Side-chain swaps in a minibinder against a DUF4760 protein

Target, a DUF4760 domain-containing protein from Pseudomonadota (possibly one domain of it): MLLDTETFRFLGETIGYWLQTIAIVASAIFAGSQIRALRKQHTSNDIQWKQRATVDAVIADKRDATLINSRLMYAKLKENNTDFNTIGAQSLLANEKENQAILDVLNNYEFMAAGIKEGAFDEEIYKRMKRSLIIKDWEKLELYVRALRKREQRDRLFSEFQWLAEKWMAEDDA

Starting binder, 63 residues: DHDDDRIRDRLRDRIQDLFFQLQRNFRRFERFMRRHGASDDAIDRVERIYQRLFRLIIRLMRL

Structure prediction before any mutation:
């Protein structure tokens, strides 16, 4: 069987993404094993590290060109009164650029929320910096998320983002 | 002691940088798959793998 040029390029780039992913994950595991070699550590600085790490994560988001571009696209979609329910219900390929921007924003919130829930990031620092955005973006994107969950039959998609947004909404109502 | 705490903090910082590198890699890979017409099922399978990898890295940041 012969691979045409397009199929060969797709396979080669796909392998490249997985190799880069393996390198990233292997590097993280290696760093973690070095931390475990420091075992019996009862660091008094754990709170300070989490606070610094959370500030650094928000700063890193502001400097990430692909995330910045996705946020700009998402901002345009909001200005245009986009029907997010319809976009989430349709195939991701039908609205490729729109879906990519929305998913980049959602994934960033989801992974940060998961980190907060697990205690890796400081919730109060993230709240001070992102509370309004988290609540407003969940309200704006809830229909997209629910439509996507239904279409993909995946009830837990973006559940950490939802958890965080709803937690902070409830604190307001008290 | 203080030296171990500073080494742990530097290693945690490295894991956090790798966390964001993984986010960028995932965004680029997802965008690449969509641009080349990968099915919704294929993209979903990749996304599920990355969710597991992200949770692993998050646990490593807590060490």
């Amino acid at each position: 069987m012969l691979l045409d040029t397009e199929t060969f390029r797709f396979l080669g780039e796909t392998i490249g993404y997985w190799l880069q992913t393996i390198a990233i994950v292997a590097s993280a595991i290696f760093a973690g094993s070095q931390i475990r070699a420091l075992r019996k550590q009862h660091t008094s600085n754990d709170i300070q590290w989490k606070q610094r790490a959370t500030v650094d994560a928000v700063i890193a988001d502001k400097r990430d060109a692909t995330l910045i571009n996705s946020r700009l696209m998402y901002a345009k979609l909001k200005e245009n009164n986009t029907d997010f329910n319809t976009i989430g219900a349709q195939s991701l390929l039908a609205n490729e650029k729109e879906n990519q921007a929305i998913l980049d924003v959602l994934n960033n919130y989801e992974f940060m929320a998961a980190g907060i829930k697990e205690g890796a990031f400081d919730e109060e620092i993230y709240k001070r910096m992102k509370r309004s955005l988290i609540i407003k973006d969940w309200e704006k994107l809830e229909l997209y998320v629910r439509a996507l969950r239904k279409r993909e039959q995946r009830d837990r998609l973006f559940s950490e983002f939802q958890w965080l947004a709803e937690k902070w909404m409830a604190e307001d109502d008290a | 002691d203080h030296d171990d705490d500073r080494i742990r903090d530097r290693l945690r910082d490295r894991i956090q940088d790798l966390f964001f590198q993984l986010q960028r890699n995932f965004r680029r890979f997802e965008r690449f798959m969509r641009r080349h017409g990968a099915s919704d099922d294929a993209i979903d399978r990749v996304e599920r793998i990355y969710q597991r990898l992200f949770r692993l890295i998050i646990r490593l940041m807590r060490l």

The site is largely helical. The binder's two helices meet a hydrophobic stretch of the target running from Trp18 to Ile35, a patch around Phe111 and Phe121, and charged residues such as Asp104, Glu118 and Arg151. All structures and outcomes here are computed, with no binding measurements behind them.

Each variant is compared with the template, the best design so far. Swaps are always in the binder, and because they come in groups, explanations are inferences.

Q: What does L11A/R31K/R34K do to the starting design?

A: It is predicted to be damaging. On the first helix, Ala11 still reaches target Ala31 and Ile35 but gives up leucine's contact with Gln34. Arg31 and Arg34 both hydrogen-bond to target Gln100, and Arg31 forms a salt bridge with Asp104. The lysines keep neither interaction, suggesting that positive charge alone cannot replace arginine's reach and broad bonding group.

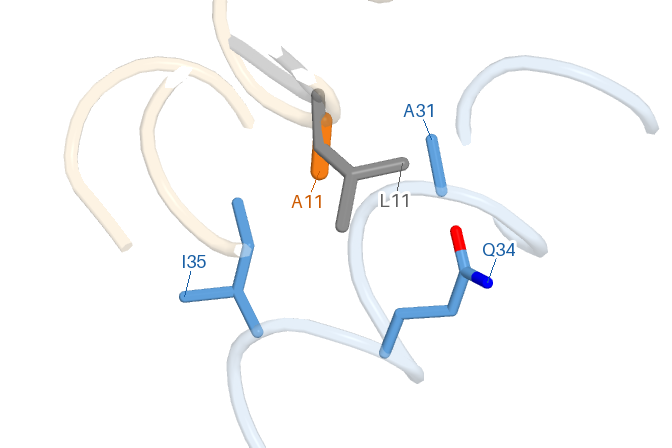
L11A beside target Ala31, Gln34 and Ile35, with the old side chain gray, the new one orange and target residues blue. Each close-up shows one of several predicted models, with close polar atoms joined by dashes; some don't hold up in repeat predictions, and the text doesn't count them.

Q: How does F29D/F32S/D40L fare?

A: The prediction is a damaging change. Phe29, late in the first helix, covers target Thr14, Tyr17 and Trp18, while aspartate holds only Tyr17. Ser32 trades aromatic packing for a hydrogen bond to target Glu13. On the second helix, Leu40 loses aspartate's bonds to target Ser91 and Arg151. Stripped packing and lost polar pairing are both plausible costs.

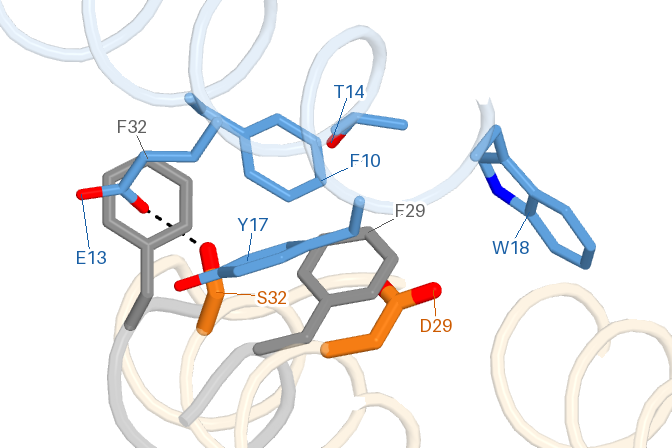
F32S and F29D with target Phe10, Glu13, Thr14, Tyr17 and Trp18.

Q: What comes of D4N/L18I?

A: This pair is predicted to be damaging. Position 4 only grazes the target with either residue, and Ile18, midway along the first helix, meets target Ile24, Ser27 and Ala28 just as leucine does. Binder Ile57 loses target Ala28, but the contacts explain little. Isoleucine's branching near the backbone may suit the helix less well.

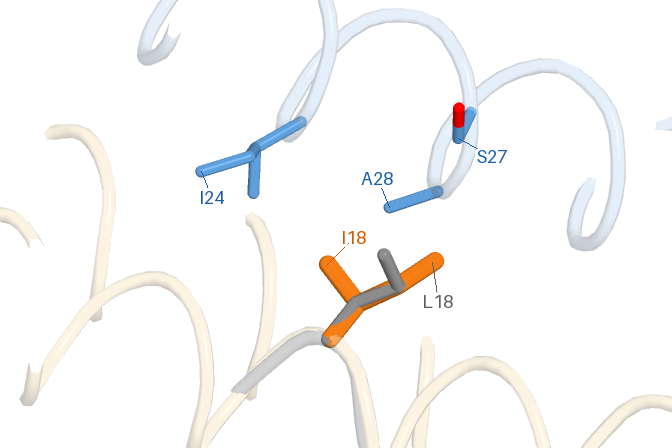
L18I against target Ile24, Ser27 and Ala28.

Q: What about M61L/R62A, at the end of the second helix?

A: The pair is predicted to be advantageous and becomes the template. Met61 rests on target Ala120 and Phe121, whereas leucine's main partner is Trp49. Ala62 keeps target Ala120 but surrenders arginine's salt bridge and hydrogen bond to Glu118. Compact side chains may seat this end better, and the salt bridge appears dispensable.

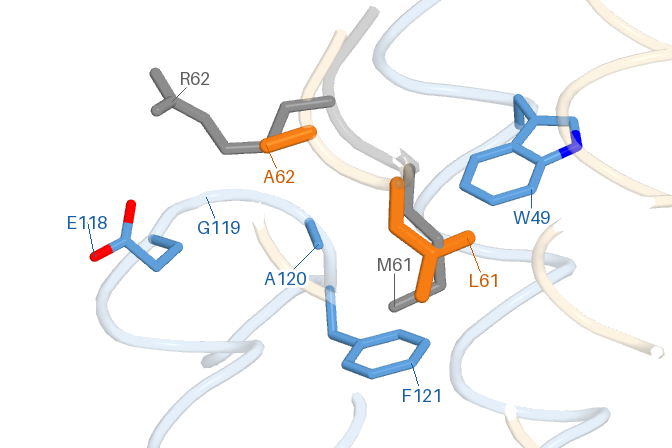
R62A and M61L with target Trp49, Glu118, Gly119, Ala120 and Phe121.

Q: How does A38Y/D40S/A62L compare?

A: It comes out as damaging in the prediction. Tyr38, in the loop between the helices, gains packing on target Phe10 and a hydrogen bond to Glu13, and Leu62 adds target Gly119. Ser40, however, loses the bond to target Ser91 and the salt bridge to Arg151. The added contacts may not repay the loss of that charge pair.

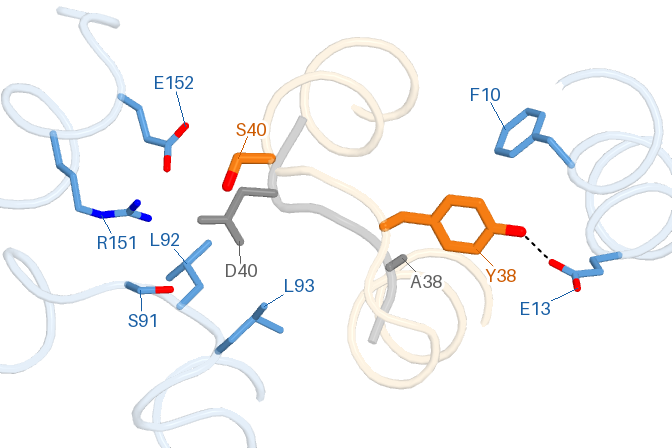
D40S and A38Y with target Phe10, Glu13, Ser91 and Arg151.

Q: What follows from V46A/F54Y, both in the second helix?

A: The predicted effect is severely damaging. Ala46 still meets target Trp18 and Tyr54 still meets target Phe111, so the direct contacts hardly explain it. Elsewhere, binder Phe19 loses target Phe121, and binder Phe26 loses Phe111. A hydroxyl may unsettle this aromatic cluster, or the smaller alanine may leave a gap.

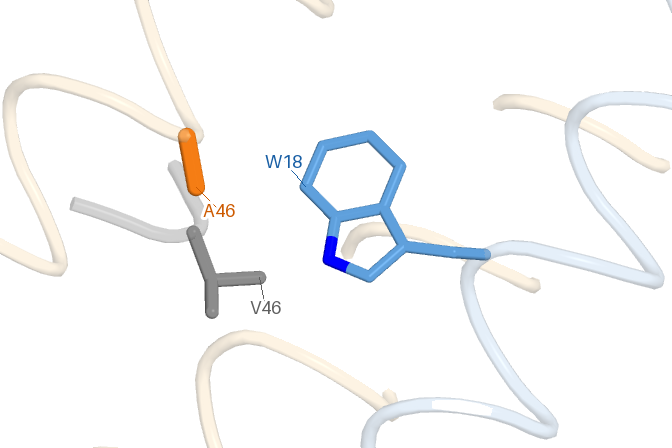
V46A next to target Trp18.

Q: What happens with R12K/R28S in the first helix?

A: These swaps are predicted to be advantageous, and both enter the template. Lys12 keeps packing on target Trp49, though arginine's salt bridge to Asp46 goes. Ser28 stays against target Tyr17 and adds a hydrogen bond through the backbone. A small residue may let the helix settle closer there, but neither swap is tested alone.

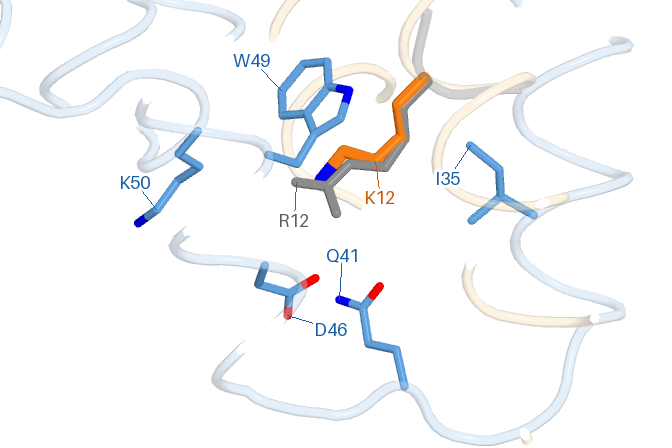
R12K with target Ile35, Gln41, Asp46, Trp49 and Lys50.

Q: What is the effect of K12A/R59F?

A: The variant is predicted to be highly damaging. Ala12 loses target Trp49 and merely brushes Ile35. In the second helix, Arg59 only skims target Glu118, and phenylalanine finds no lasting partner. The binder shifts, and its Asp9 and Asp13 also let go of Trp49. Lysine's long chain may help hold the helix against that ring.

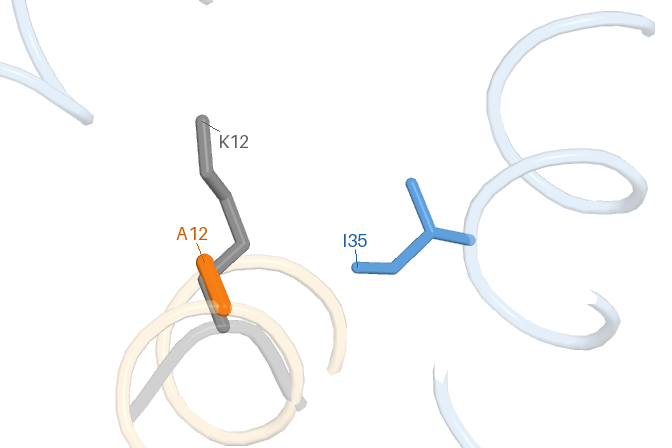
K12A near target Ile35, with the old binder laid onto the new pose.

Q: And K12L/Q51E?

A: The prediction is strongly damaging. Leu12 packs on target Trp49 and Ile35, and Glu51 in the second helix turns a hydrogen bond to target Arg154 into a salt bridge. Both look reasonable locally and leave the result unexplained, although binder Arg31 loses its bridge to target Asp104. Position 12 may need positive charge as well as length.

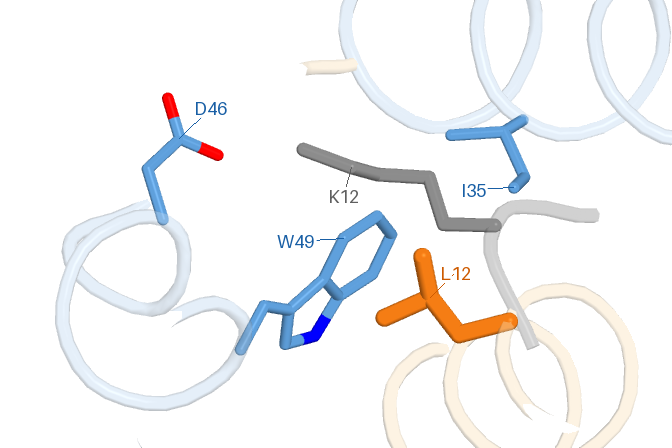
K12L with target Ile35, Asp46 and Trp49.

Q: Where does L18M/D40S/Y50I land?

A: It is predicted to be damaging. Met18 keeps leucine's partners, target Ile24, Ser27 and Ala28, but Ser40 has no stable contact. In the second helix, Ile50 retains target Trp18 while losing tyrosine's packing and hydrogen bond at Thr21. Polar anchors thus go at both 40 and 50, and either could account for the decline.

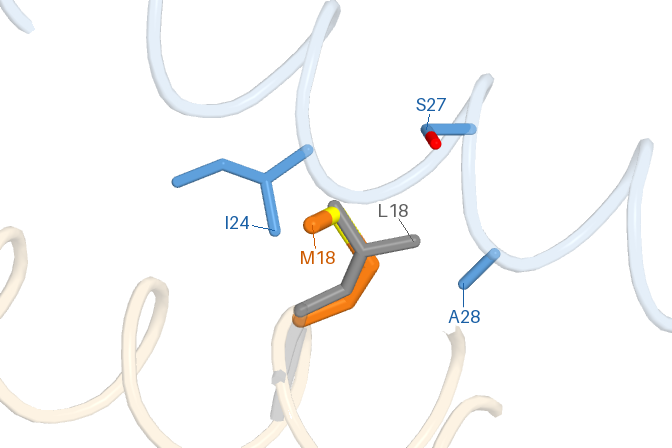
L18M against target Ile24, Ser27 and Ala28.

Q: What does F19M/R48A/R59A bring?

A: A heavily damaging change is predicted. Phe19, in the middle of the first helix, spans target Phe111 and Phe121, while methionine holds only Phe121. Binder Phe26 also loses Phe111. Ala48 removes a like-charge approach to target Arg154 but also the packing there, and Ala59 has no steady partner. A thinner aromatic cluster is one likely cost, though Arg59 may matter in ways its contacts do not show.

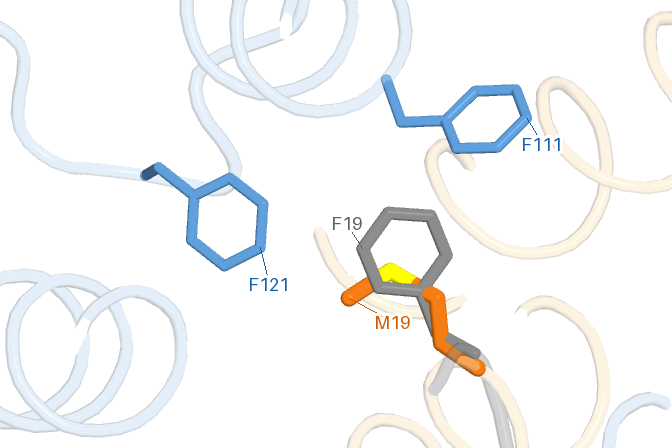
F19M with target Phe111 and Phe121.

Q: How does the template take D5Q/Q16M?

A: The pair is predicted to be tolerated, with no real change, and is not carried forward. Gln5, near the binder's start, loses aspartate's hydrogen bond to target Asn45. Met16 gives up glutamine's bond to the backbone of target Ala53 but packs more widely, on Trp49, Ala53, Ala57 and Phe121. Hydrophobic gains may offset polar losses.

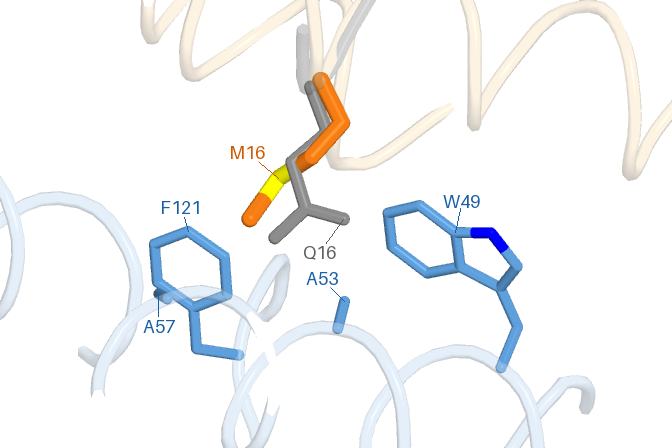
Q16M with target Trp49, Ala53, Ala57 and Phe121.

Q: What results from F32S/R34F/I58F?

A: Together they are predicted to be advantageous, giving a new template. Ser32 leaves target Phe10, stays on Tyr17 and hydrogen-bonds to Glu13. Phe34 trades arginine's hydrogen bond for broad packing on target Leu92, Glu96, Asn99, Gln100 and Leu103. In the second helix, Phe58 extends beyond isoleucine's target partners, Ala114 and Glu118, to Phe111, Gly115, Ala120 and Phe121.

The rings plausibly fill underused surface, though no swap can be credited alone. F32S also appeared in a damaging variant, so its company seems to matter.

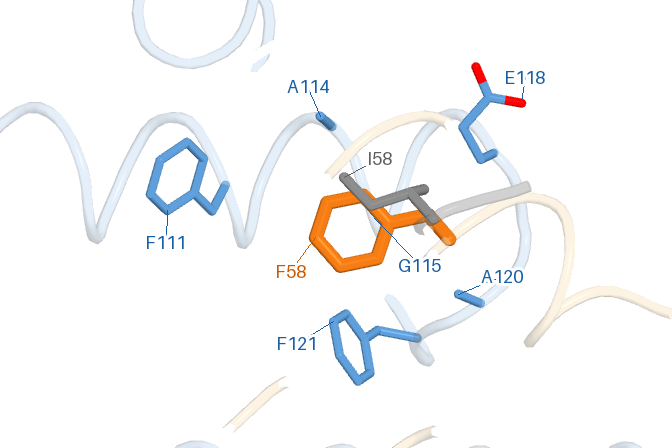
I58F with target Phe111, Ala114, Gly115, Glu118, Ala120 and Phe121.

Q: What does D9L/L18V do in the first helix?

A: The computed outcome is damaging. Leu9 packs on target Trp49 as aspartate does, gaining no partner. The shorter Val18 keeps target Ile24 and Ala28 but loses Ser27, and binder Leu22 slips off target Thr21. With the isoleucine and methionine variants, this hints that leucine's shape suits position 18, although each had companion swaps.

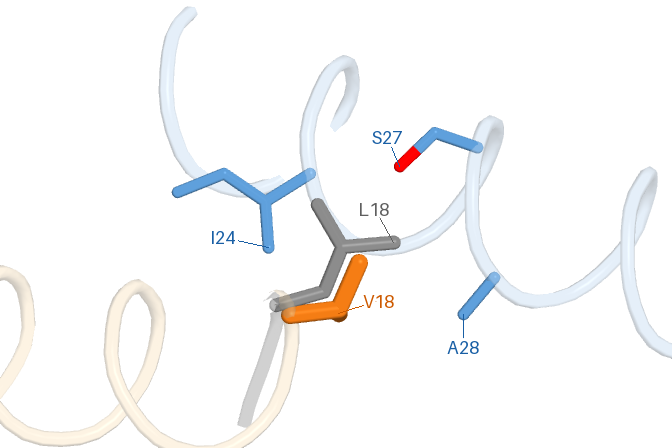
L18V against target Ile24, Ser27 and Ala28.

Q: How does D5H/I43V turn out?

A: It is predicted to be very damaging. In this template Asp5 hydrogen-bonds to target His42 and packs on Asn45, while histidine makes no lasting contact. In the second helix, Val43 loses isoleucine's hold on target Leu92. Since a variant with glutamine at 5 was tolerated earlier, the cost may lie with histidine specifically or with the shortened residue 43.

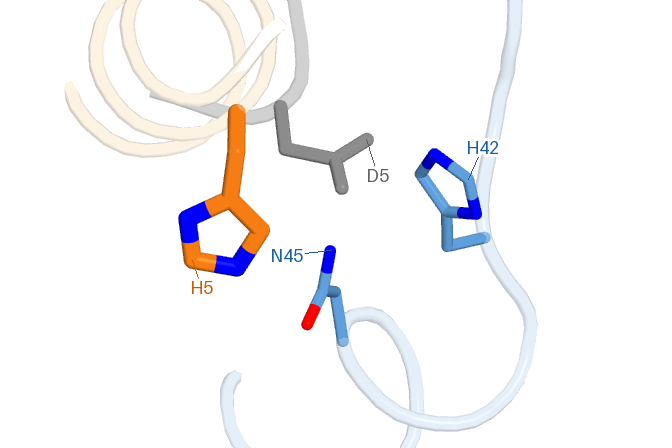
D5H near target His42 and Asn45.

Q: What about N25L/R27K in the first helix?

A: The prediction is that both together are tolerated, leaving the template unchanged. Leu25 exchanges asparagine's hydrogen bond to target Thr21 for packing across Tyr17, Gln20 and Thr21. Lys27 preserves the salt bridge to target Asp64 and the contact with Thr66, but loses Leu67 and the bond to Asn108. Retained charge and extra packing may balance the missing bonds.

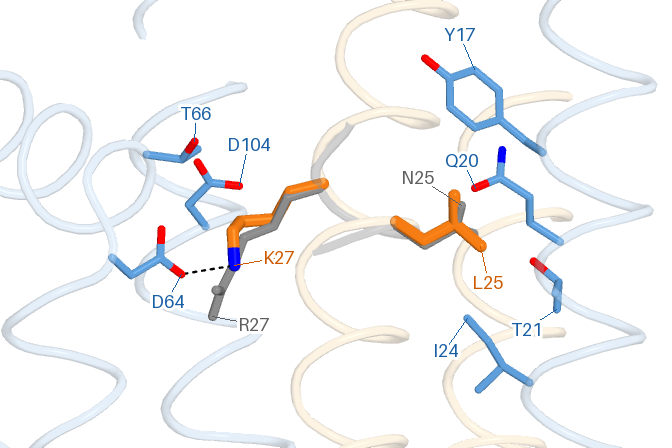
R27K and N25L with target Tyr17, Gln20, Thr21, Asp64 and Thr66.

Q: What is the outcome of Q21A/M33R?

A: The pair is predicted to be severely damaging. Ala21 still touches target Ile24, as glutamine does. Near the end of the first helix, Met33 packs on target Phe10, whereas arginine abandons it for a salt bridge with Glu152. Binder Arg27 also loses its bond to target Asn108. The new charge pair may be a poor substitute for hydrophobic packing.

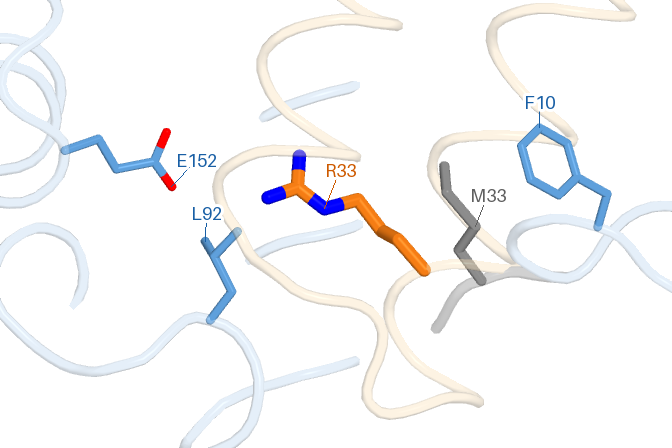
M33R with target Phe10, Leu92 and Glu152.

The best design overall carries R12K/R28S/F32S/R34F/I58F/M61L/R62A. It is predicted to be far better than the start, with a confidently modelled interface.

Final binder: DHDDDRIRDRLKDRIQDLFFQLQRNFRSFERSMFRHGASDDAIDRVERIYQRLFRLIFRLLAL

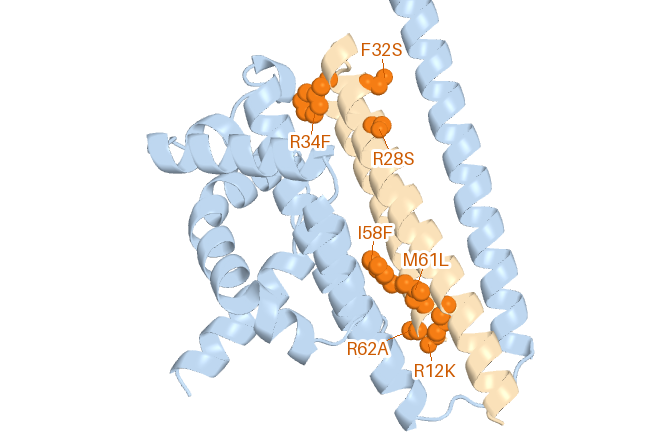
The whole final complex, with the target pale blue, the binder pale orange and side chains that differ from the start as orange spheres.

For this target, the predictions favor broad hydrophobic coverage. Binder phenylalanines at 19, 26, 54 and 58 gather around target Phe111 and Phe121, while Phe29 covers target Tyr17 and Trp18, and Phe34 spans target Leu92 and Leu103. Binder Leu18, Met33 and Ile43 add aliphatic packing on target Ile24, Phe10 and Leu92 respectively, and Leu61 meets Trp49.

The favored polar residues are Asp40 facing target Ser91 and Arg151, Tyr50 at target Thr21, Arg31 at target Asp104, and a positive residue at 27 facing target Asp64. Position 12 appears to want a long, basic side chain against target Trp49. Small residues suit 28, 32 and 62, while 16 and 25 seem to accept polar or hydrophobic ones.

Although no swap is isolated, the predictions argue against removing the charge at 12, 40 or 59, replacing Leu18, shrinking side chains that pack on the target, or putting polar groups at 29, 33 or 54. A new salt bridge alone is no assurance of better predicted binding.